# Mutating an antibody Fv against a glyoxalase-family protein

A phenylalanine on a β-strand marks this site, an aromatic ring on a surface that also offers arginines, histidines and open backbone. The target is a glyoxalase/bleomycin resistance protein/dioxygenase from Actinomycetota. All structures and outcomes here are computed predictions, not measurements.

Target sequence: MPRFHHANLGMPPGLDEREGAFLVGVLGYRKLVPPAELVGRAQWYEADDGSQIHLSVDPDHRPAARAHTAIEVDDGVEGRLDTAGVPYRSANAGDLVVIFCDDPAGNHWELRRPLSR

Starting Fv: VH: QVQLVQSGAEVKKPGASVKVSCKASGYTFTKYEIHWVRQAPGQGLEWMGYIDPEDGDTKYNEKFKGKATMTSDTSASTAYMELSSLRSDDTAVYYCARKMQQLGVFDYWGQGTTVTVSS VL: DIVMTQSPSTLSASVGDRVTITCKASQSIGTDVAWYQQKPGKAPKLLISDTILIESGVPSRFSGSGSGTEFTLTISSLQPDDFATYFCQQTYDDEATFGQGTKLEIK

Computed backbone of the complex, before any changes:
Amino acid sequence: MPRFHHANLGMPPGLDEREGAFLVGVLGYRKLVPPAELVGRAQWYEADDGSQIHLSVDPDHRPAARAHTAIEVDDGVEGRLDTAGVPYRSANAGDLVVIFCDDPAGNHWELRRPLSR
Amino acid sequence: QVQLVQSGAEVKKPGASVKVSCKASGYTFTKYEIHWVRQAPGQGLEWMGYIDPEDGDTKYNEKFKGKATMTSDTSASTAYMELSSLRSDDTAVYYCARKMQQLGVFDYWGQGTTVTVSS
Amino acid sequence: DIVMTQSPSTLSASVGDRVTITCKASQSIGTDVAWYQQKPGKAPKLLISDTILIESGVPSRFSGSGSGTEFTLTISSLQPDDFATYFCQQTYDDEATFGQGTKLEIK
């Protein structure tokens, strides 16, 4: 039975702090310490279900045209996007709110939550 | 607030050229393609092509190759479209629009620039 | 080249009516369809993306459906503000192709 372990995303050098602020402060991940041999080249983050996002430093990083990461988020996410100054676009599909935004490295995110009552 | 503001209306004679500008604000200009769409009087929307401001890459609808030239100036956050060898059937409203890459939709549009070509 | 064929070209309706507009793609495009509203003298406005995603600020009386080659935009109870021209767009590839438009007129 497959279980999701992690996705690896790229980022250019110098975005460590801004990517961390996005993943932790906006999305609600917690930062992990990567293996010692990866310090300075990677940053690791974990969600409550144990799944992870890994960021690899890549001087040639170019965001994909359409590839994206989709996660479920809480009702507070728009407020955190606003506070962080991250542009986003939202849409509704029935009782689901779907939010599209980019992280500082330009990776695409799809944030999904129930429509608030 | 995301905004695309286009240059004003133009009246040209056949054989002339025109350069329409599209100034972007409220977002990082190099992160989104700018597409150009024309609408002849009483007609539908016709895609003309795009420019990617990050690297200057362009793609044109085959119909407009040789007619339209799309450029950008990243320091001014402005995209341009030049139409050459104007004919009366180039009379139209020309829109710039930002592509939301992930969904392939145009989420913000300029107000349109009317180009009138008459003898 | 993907061709989007929209019907009808003109639709006359009254306030309160339920209206549907159809768009057919020349090949299967999954759910890669957007819908736009355009009022005279104005730029188009995005209503729906990915067939069913209703843009923030768009009234809930607008809905989309379909997949593959056939797609519909539905307005469940027409309001005076809804009289406009509507366009579908394929979002499948990097060349945007629009349907011909449907002019929704007051009866």
């Amino acid at each position: 039975m497959p279980r999701f372990h992690h996705a690896n995303l790229g980022m250019p050098p110098g975005l460590d702090e801004r990517e961390g602020a996005f993943l932790v402060g906006v999305l609600g991940y917690r930062k992990l310490v990567p293996p010692a041999e990866l310090v300075g080249r990677a940053q690791w983050y974990e969600a409550d279900d144990g799944s992870q996002i890994h960021l690899s430093v890549d001087p040639d990083h170019r965001p994909a045209a359409r590839a994206h990461t989709a996660i479920e988020v809480d009702d507070g996410v728009e407020g955190r996007l606003d506070t962080a100054g991250v542009p986003y676009r939202s849409a509704n599909a029935g009782d689901l709110v779907v939010i599209f935004c980019d992280d500082p490295a330009g990776n695409h995110w799809e944030l999904r939550r129930p429509l608030s009552r | 607030q995301v905004q695309l503001v286009q240059s004003g209306a133009e009246v040209k004679k056949p054989g002339a050229s025109v350069k329409v500008s599209c100034k972007a604000s409220g977002y990082t200009f190099t992160k989104y393609e700018i597409h150009w769409v024309r609408q002849a009087p009483g007609q539908g929307l016709e895609w003309m092509g795009y420019i990617d401001p990050e690297d200057g890459d362009t793609k044109y609808n085959e119909k407009f190759k040789g007619k339209a030239t799309m450029t950008s100036d990243t320091s001014a956050s402005t995209a341009y479209m030049e139409l050459s060898s104007l004919r009366s059937d180039d009379t139209a409203v020309y829109y710039c629009a930002r592509k939301m890459q992930q969904l392939g939709v145009f989420d913000y549009w300029g107000q349109g620039t009317t180009v009138t070509v008459s003898s | 080249d993907i061709v989007m064929t929209q019907s009808p070209s003109t639709l006359s309706a009254s306030v309160g009516d339920r209206v549907t507009i159809t768009c057919k793609a020349s090949q299967s495009i999954g759910t890669d369809v957007a819908w736009y509203q355009q009022k005279p003298g104005k730029a188009p406005k995005l209503l729906i993306s990915d067939t069913i995603l209703i843009e923030s600020g768009v009234p809930s009386r607008f809905s989309g459906s379909g997949s593959g080659t056939e797609f519909t935009l539905t307005i469940s109870s027409l309001q005076p503000d809804d009289f406009a021209t509507y366009f579908c767009q394929q979002t499948y590839d990097d060349e945007a192709t629009f349907g011909q438009g449907t002019k929704l007129e007051i009866k």

Numbering runs sequentially along each chain. Binder residues are marked VH or VL, and unmarked residues are the target's.

Initially, VH Met100, VH Gln102 and VH Leu103 of CDR-H3 gather around target Phe100, joined by VL Leu53. VH Asp107 and VL Glu55 pair with Arg89, and VL Asp32 with Arg66. Each mutant is built on and compared with the incumbent, the best design so far.

## VH L103G with VL I54T, S56D and Y92E

This mutant ranks worse than the starting design. VH Gly103 has no side chain to rest against Phe100, and VL Asp56 loses the backbone pairing with Ser90. The pose shifts, separating VH Asp107 from Arg89. Extra hydrogen bonding from VL Thr54 to Asn92 and a salt bridge from VL Glu92 to Arg66 apparently fail to compensate.

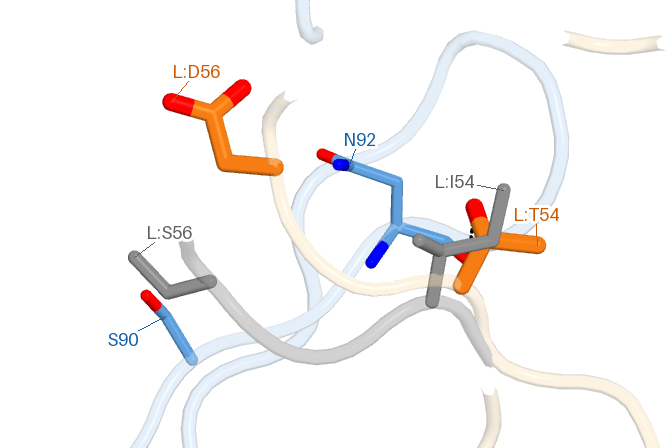
VL I54T and S56D near Ser90 and Asn92, with old side chains gray, new ones orange and target residues blue. These views use one predicted model apiece and draw its polar contacts as dashes; the text follows the consensus of the predictions, so the two can differ.

## VH Q101N and D107E with VL E55M and D93S

The combination is predicted to be beneficial and becomes the incumbent. The longer VH Glu107 keeps the salt bridge to Arg89, while neutral VL Met55 gives up its own. VH Asn101 only grazes Ala65, where glutamine packed, and VL position 93 stays out of steady contact. These contacts do not explain the gain.

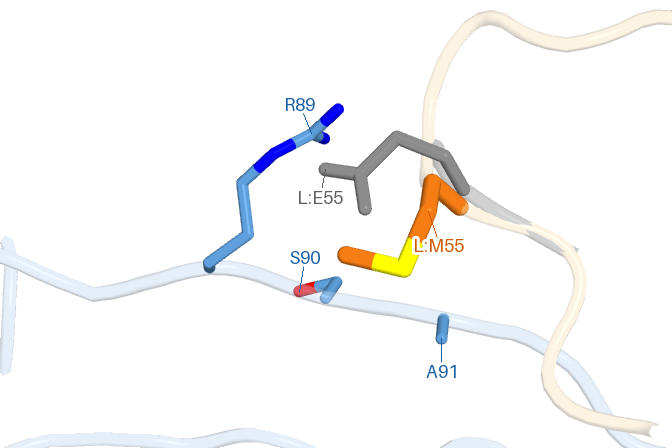
VL E55M beside Arg89, Ser90 and Ala91.

## VH M100I and L103I

With both isoleucines in CDR-H3, the design ranks better, and they carry forward. Each keeps contact with Phe100, and VH Ile100 also lies against Arg89. Elsewhere, VH Tyr32 engages Asp102, and VH Asp52 forms a salt bridge with Arg62. The β-branched side chains may steady the loop, though neither can be credited alone.

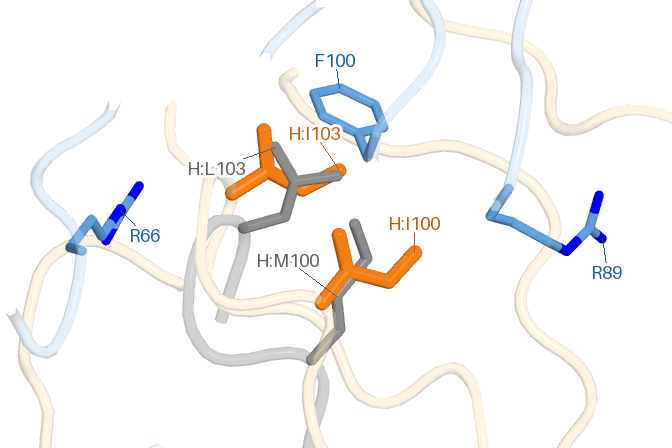
VH M100I and L103I with Arg66, Arg89 and Phe100.

## VH D55G and I100V with VL Y92F

These mutations are predicted to be strongly deleterious. No reliable pose emerges, so only the old contacts offer clues. Glycine removes the VH Asp55 carboxylate that pairs with Arg62, and valine shortens the side chain touching Arg89 and Phe100. VL Tyr92 only brushes Arg66, making its lost hydroxyl a less obvious cause.

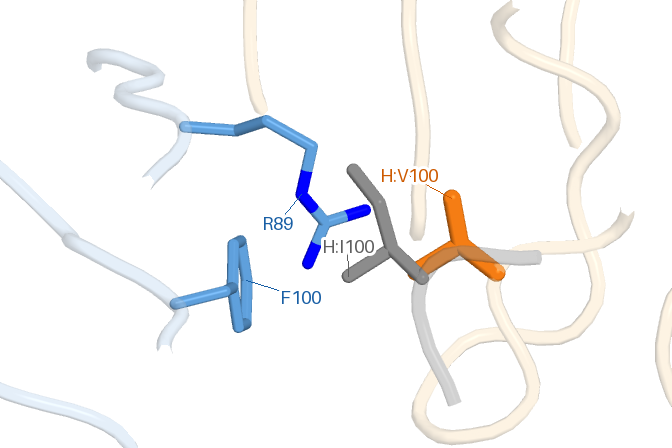
VH I100V beside Arg89 and Phe100.

## VH I103R and Y108H with VL L53V and S56K

The mutant ranks far worse and cannot be placed on the target with confidence. Arginine brings charge to the hydrophobic contact between VH Ile103 and Phe100. Lysine replaces VL Ser56 next to Arg89, where like charges may repel. VH Tyr108 and VL Leu53 make only glancing contacts in the incumbent.

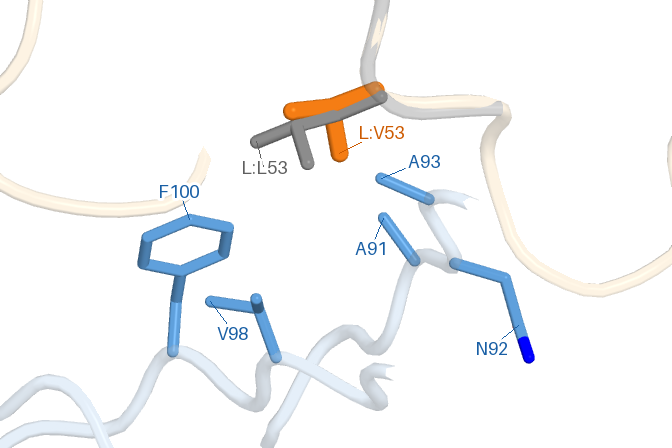
VL L53V, laid onto the earlier design's pose, with Ala91, Asn92, Ala93, Val98 and Phe100.

## VH Y32N with VL L53S

A large deleterious effect is predicted for this pair, and the binding mode is uncertain. Asparagine is probably too short to reproduce the packing and hydrogen bond of VH Tyr32 with Asp102. Serine replaces VL Leu53 with a small polar group at the edge of a mostly nonpolar patch around Val98 and Phe100.

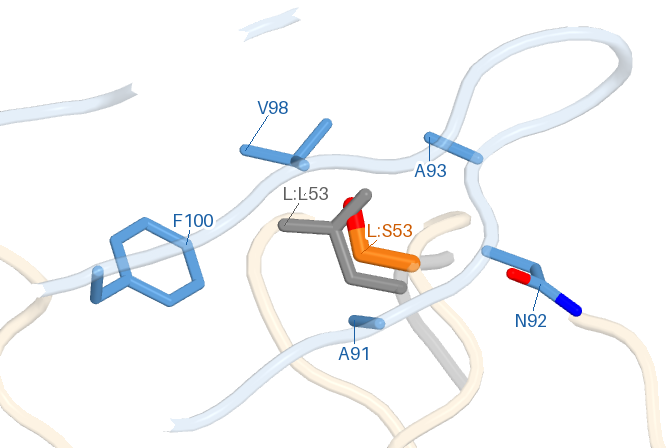
VL L53S near Ala91, Asn92, Ala93, Val98 and Phe100.

## VH Q102P and E107D with VL M55W

Together these rank far worse. In the incumbent, VH Gln102 nestles among His68, Phe100, His108 and Trp109, hydrogen bonding to Asp102 and the backbone of Cys101 and Trp109. The mutant adopts another pose, with the proline against Ala65 and Arg66. VH Asp107 loses Arg89, while VL Trp55 keeps that contact but drops Ala91. Aspartate reaches Arg89 in the starting design, so its shorter length alone is an unlikely explanation.

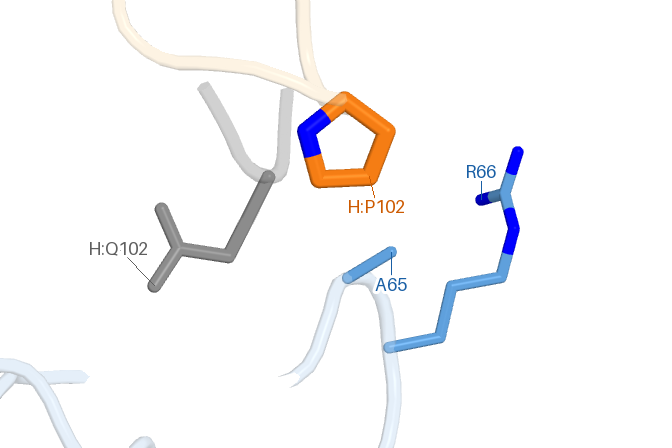
VH Q102P near Ala65 and Arg66, with the old binder laid onto the new pose.

## VH I100V, Q102M and G104E

This CDR-H3 set is predicted to be strongly deleterious. VH Val100 no longer reaches Phe100. VH Met102 still sits among the aromatic rings but lacks glutamine's amide and its hydrogen bonds, suggesting that filling the pocket is not enough. VH Glu104 meets Arg66 without forming a salt bridge, and VH Asn101 loses its hold on Ala65 and His108.

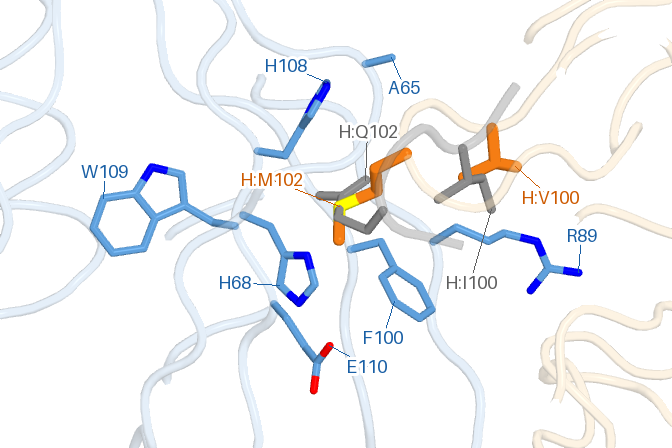
VH Q102M and I100V among target residues including His68, Arg89, Phe100 and His108.

## VH K31F and I103L with VL D32E

The mutant ranks better and takes over as incumbent. Where lysine only skimmed the surface, VH Phe31 in CDR-H1 settles onto Pro63, Ala105 and Gly106. Such small, uncharged loop residues suit a flat ring, a plausible but unisolated source of the gain. VH Leu103 keeps Phe100, and VL Glu32 keeps the Arg66 salt bridge. New hydrogen bonds link VH Asn101 to Arg66 and VL Ser56 to Arg89.

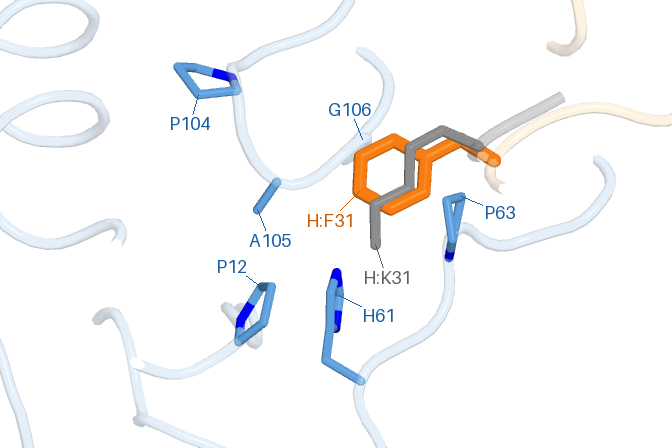
VH K31F with target residues including Pro63, Ala105 and Gly106.

## VH Q102K with VL S56Q

Against the new incumbent, this pair ranks far worse. VH Lys102 finds a salt bridge with Glu110 but forfeits the hydrogen bonds to Cys101, Asp102 and Trp109. Unlike an amide, its ammonium group can only donate. VL Gln56 retains the backbone pairing with Ser90 but loses the bonds made by serine's hydroxyl. The new ion pair seems a poor trade for these networks.

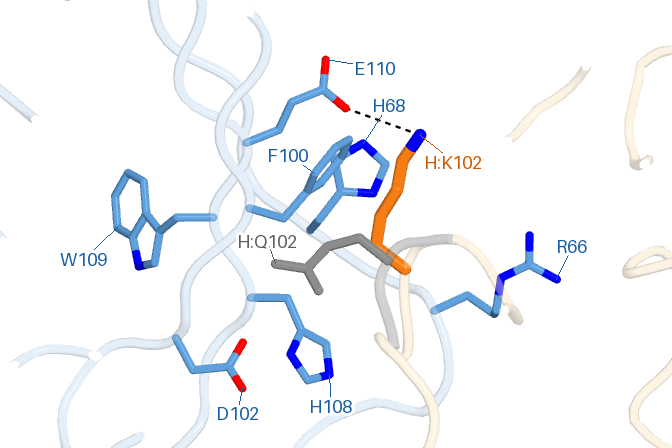
VH Q102K with target residues including His68, Phe100, Asp102 and Glu110.

## VH F31S and Q102P with VL I54T

The prediction for this trio is deleterious. VH Ser31 leaves the Pro63 patch nearly bare. VH Pro102 stays against His68, Phe100 and His108 but cannot supply glutamine's side-chain hydrogen bonds. VL Thr54 preserves the main-chain pairing with Asn92, so the VH mutations look the likelier causes.

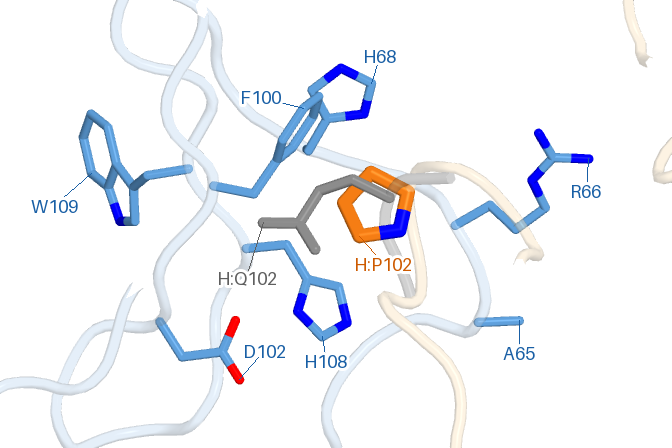
VH Q102P with target residues including Arg66, His68, Phe100 and His108.

## VH Y32D and N101H with VL S56Y

This mutant ranks far worse, with no dependable pose to inspect. VH Asp32 would put a negative charge near Asp102. Histidine may fit poorly where VH Asn101 bonds to the Ala65 backbone and leans on His108. Tyrosine is probably too bulky to copy the close bonding of VL Ser56 to Arg89 and Ser90.

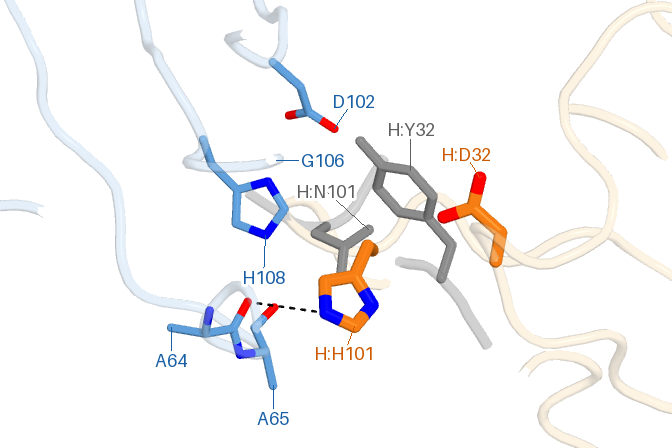
VH N101H and Y32D with Ala64, Ala65, Asp102, Gly106 and His108.

## VH F31S, Q102P and G104M with VL E32D

Combined, these are predicted to be strongly deleterious. VH Ser31 disengages, VH Pro102 lacks glutamine's hydrogen bonds, and VL Asp32 loses Arg66. VH Met104 now presses against Ala65 and Arg66. Because VL Asp32 forms that salt bridge in earlier designs, its loss may reflect crowding by the altered CDR-H3 more than the shorter acid.

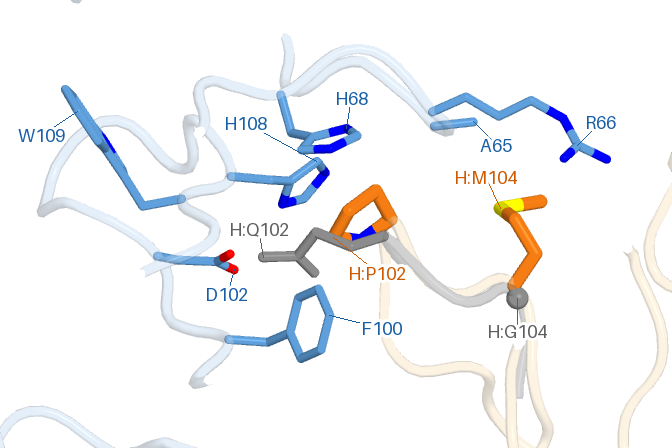
VH Q102P and G104M with target residues including Ala65, Arg66, His68 and Phe100.

## VH L103I and G104P

The double mutant ranks far worse. VH Ile103 still touches Phe100, as it does in an earlier incumbent, so suspicion falls on the proline. VH Pro104 contacts Arg66, while VH Asn101 loses its hydrogen bonds to Ala65 and Arg66. The loop may need glycine's small size or backbone freedom here.

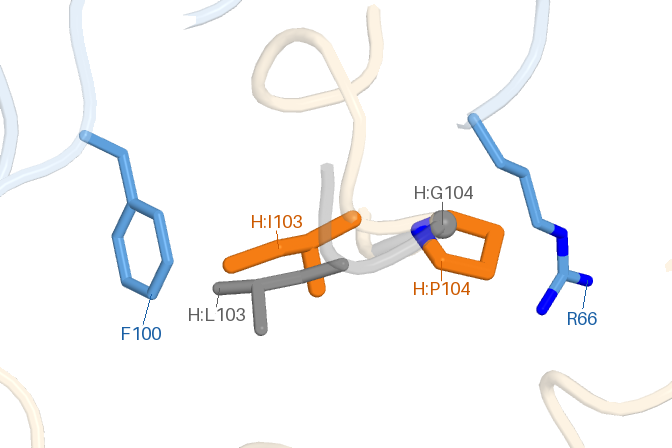
VH L103I and G104P beside Arg66 and Phe100.

## VH E54D and N101G

This pair is predicted to be deleterious. VH Asp54 in CDR-H2 gains a salt bridge with Arg62, but VH Gly101 keeps only faint contact with Ala65, Arg66 and His108. Neighbouring VH Gln102 also loses its bond to Cys101, suggesting that the asparagine helps seat the loop.

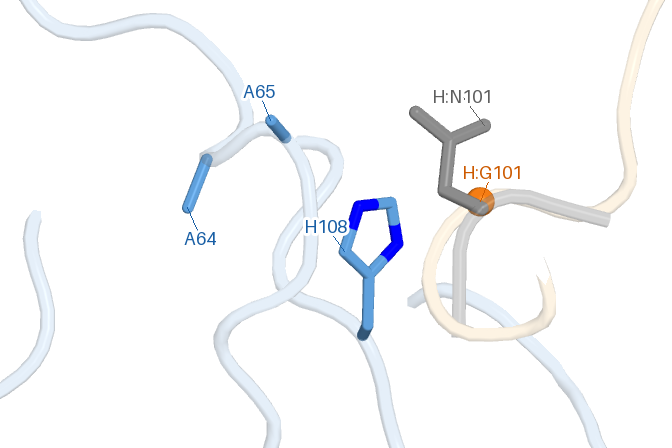
VH N101G near Ala64, Ala65 and His108.

## VH R98Q and E107A

With both charges removed, the design ranks far worse. VH Ala107 makes a backbone hydrogen bond to Arg89 in place of the salt bridge and packing. VH Arg98 has no lasting target contact but may support the base of CDR-H3. Consistent with a disturbed loop, VH Ile100 leaves Phe100, and VH Asn101 loses Ala65 and His108.

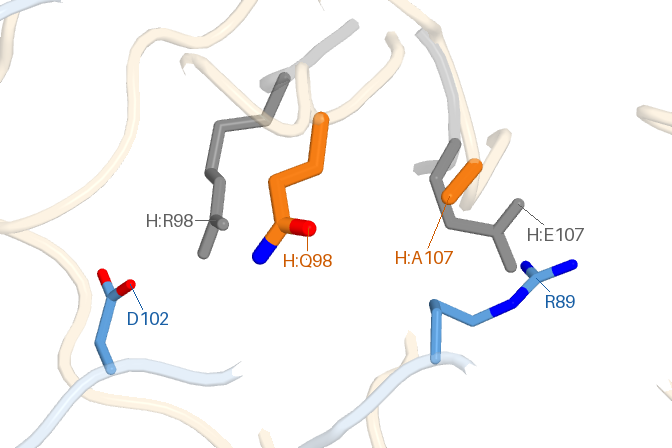
VH E107A and R98Q with Arg89 and Asp102.

## The final design and what the target favors

The best design is the incumbent established by VH K31F and I103L with VL D32E. It ranks far better than the start, and its interface is predicted with confidence. It carries VH K31F, M100I, Q101N and D107E and VL D32E, E55M and D93S, with VH Leu103 restored.

Final Fv: VH: QVQLVQSGAEVKKPGASVKVSCKASGYTFTFYEIHWVRQAPGQGLEWMGYIDPEDGDTKYNEKFKGKATMTSDTSASTAYMELSSLRSDDTAVYYCARKINQLGVFEYWGQGTTVTVSS VL: DIVMTQSPSTLSASVGDRVTITCKASQSIGTEVAWYQQKPGKAPKLLISDTILIMSGVPSRFSGSGSGTEFTLTISSLQPDDFATYFCQQTYSDEATFGQGTKLEIK

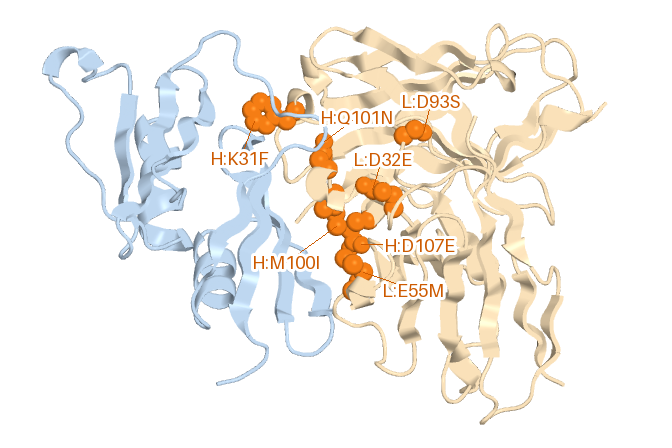
The final complex, with the target pale blue, the binder pale orange and side chains that differ from the start as orange spheres.

Every mutant combines mutations, so preferences at single positions are inferences. The predictions favor aliphatic cover for Phe100 from VH Ile100, VL Leu53, and leucine or isoleucine at VH position 103. Beside it they favor amides: VH Gln102 bonding within the aromatic pocket, and VH Asn101 holding the Ala65 backbone. In CDR-H1, rings suit the surface, with VH Phe31 on the Pro63 patch and VH Tyr32 at Asp102.

Acids match the target's arginines: VH Glu107 at Arg89, VL Glu32 at Arg66, and VH Asp52 and VH Asp55 at Arg62. CDR-L2 pairs its backbone with Ser90 and Asn92, helped by the small hydroxyl-bearing VL Ser56.

The predictions disfavor replacing VH Gln102 or VH Gly104, enlarging VL Ser56, shrinking or charging the residues around Phe100, and gaining a salt bridge at the expense of the central packing and hydrogen bonds.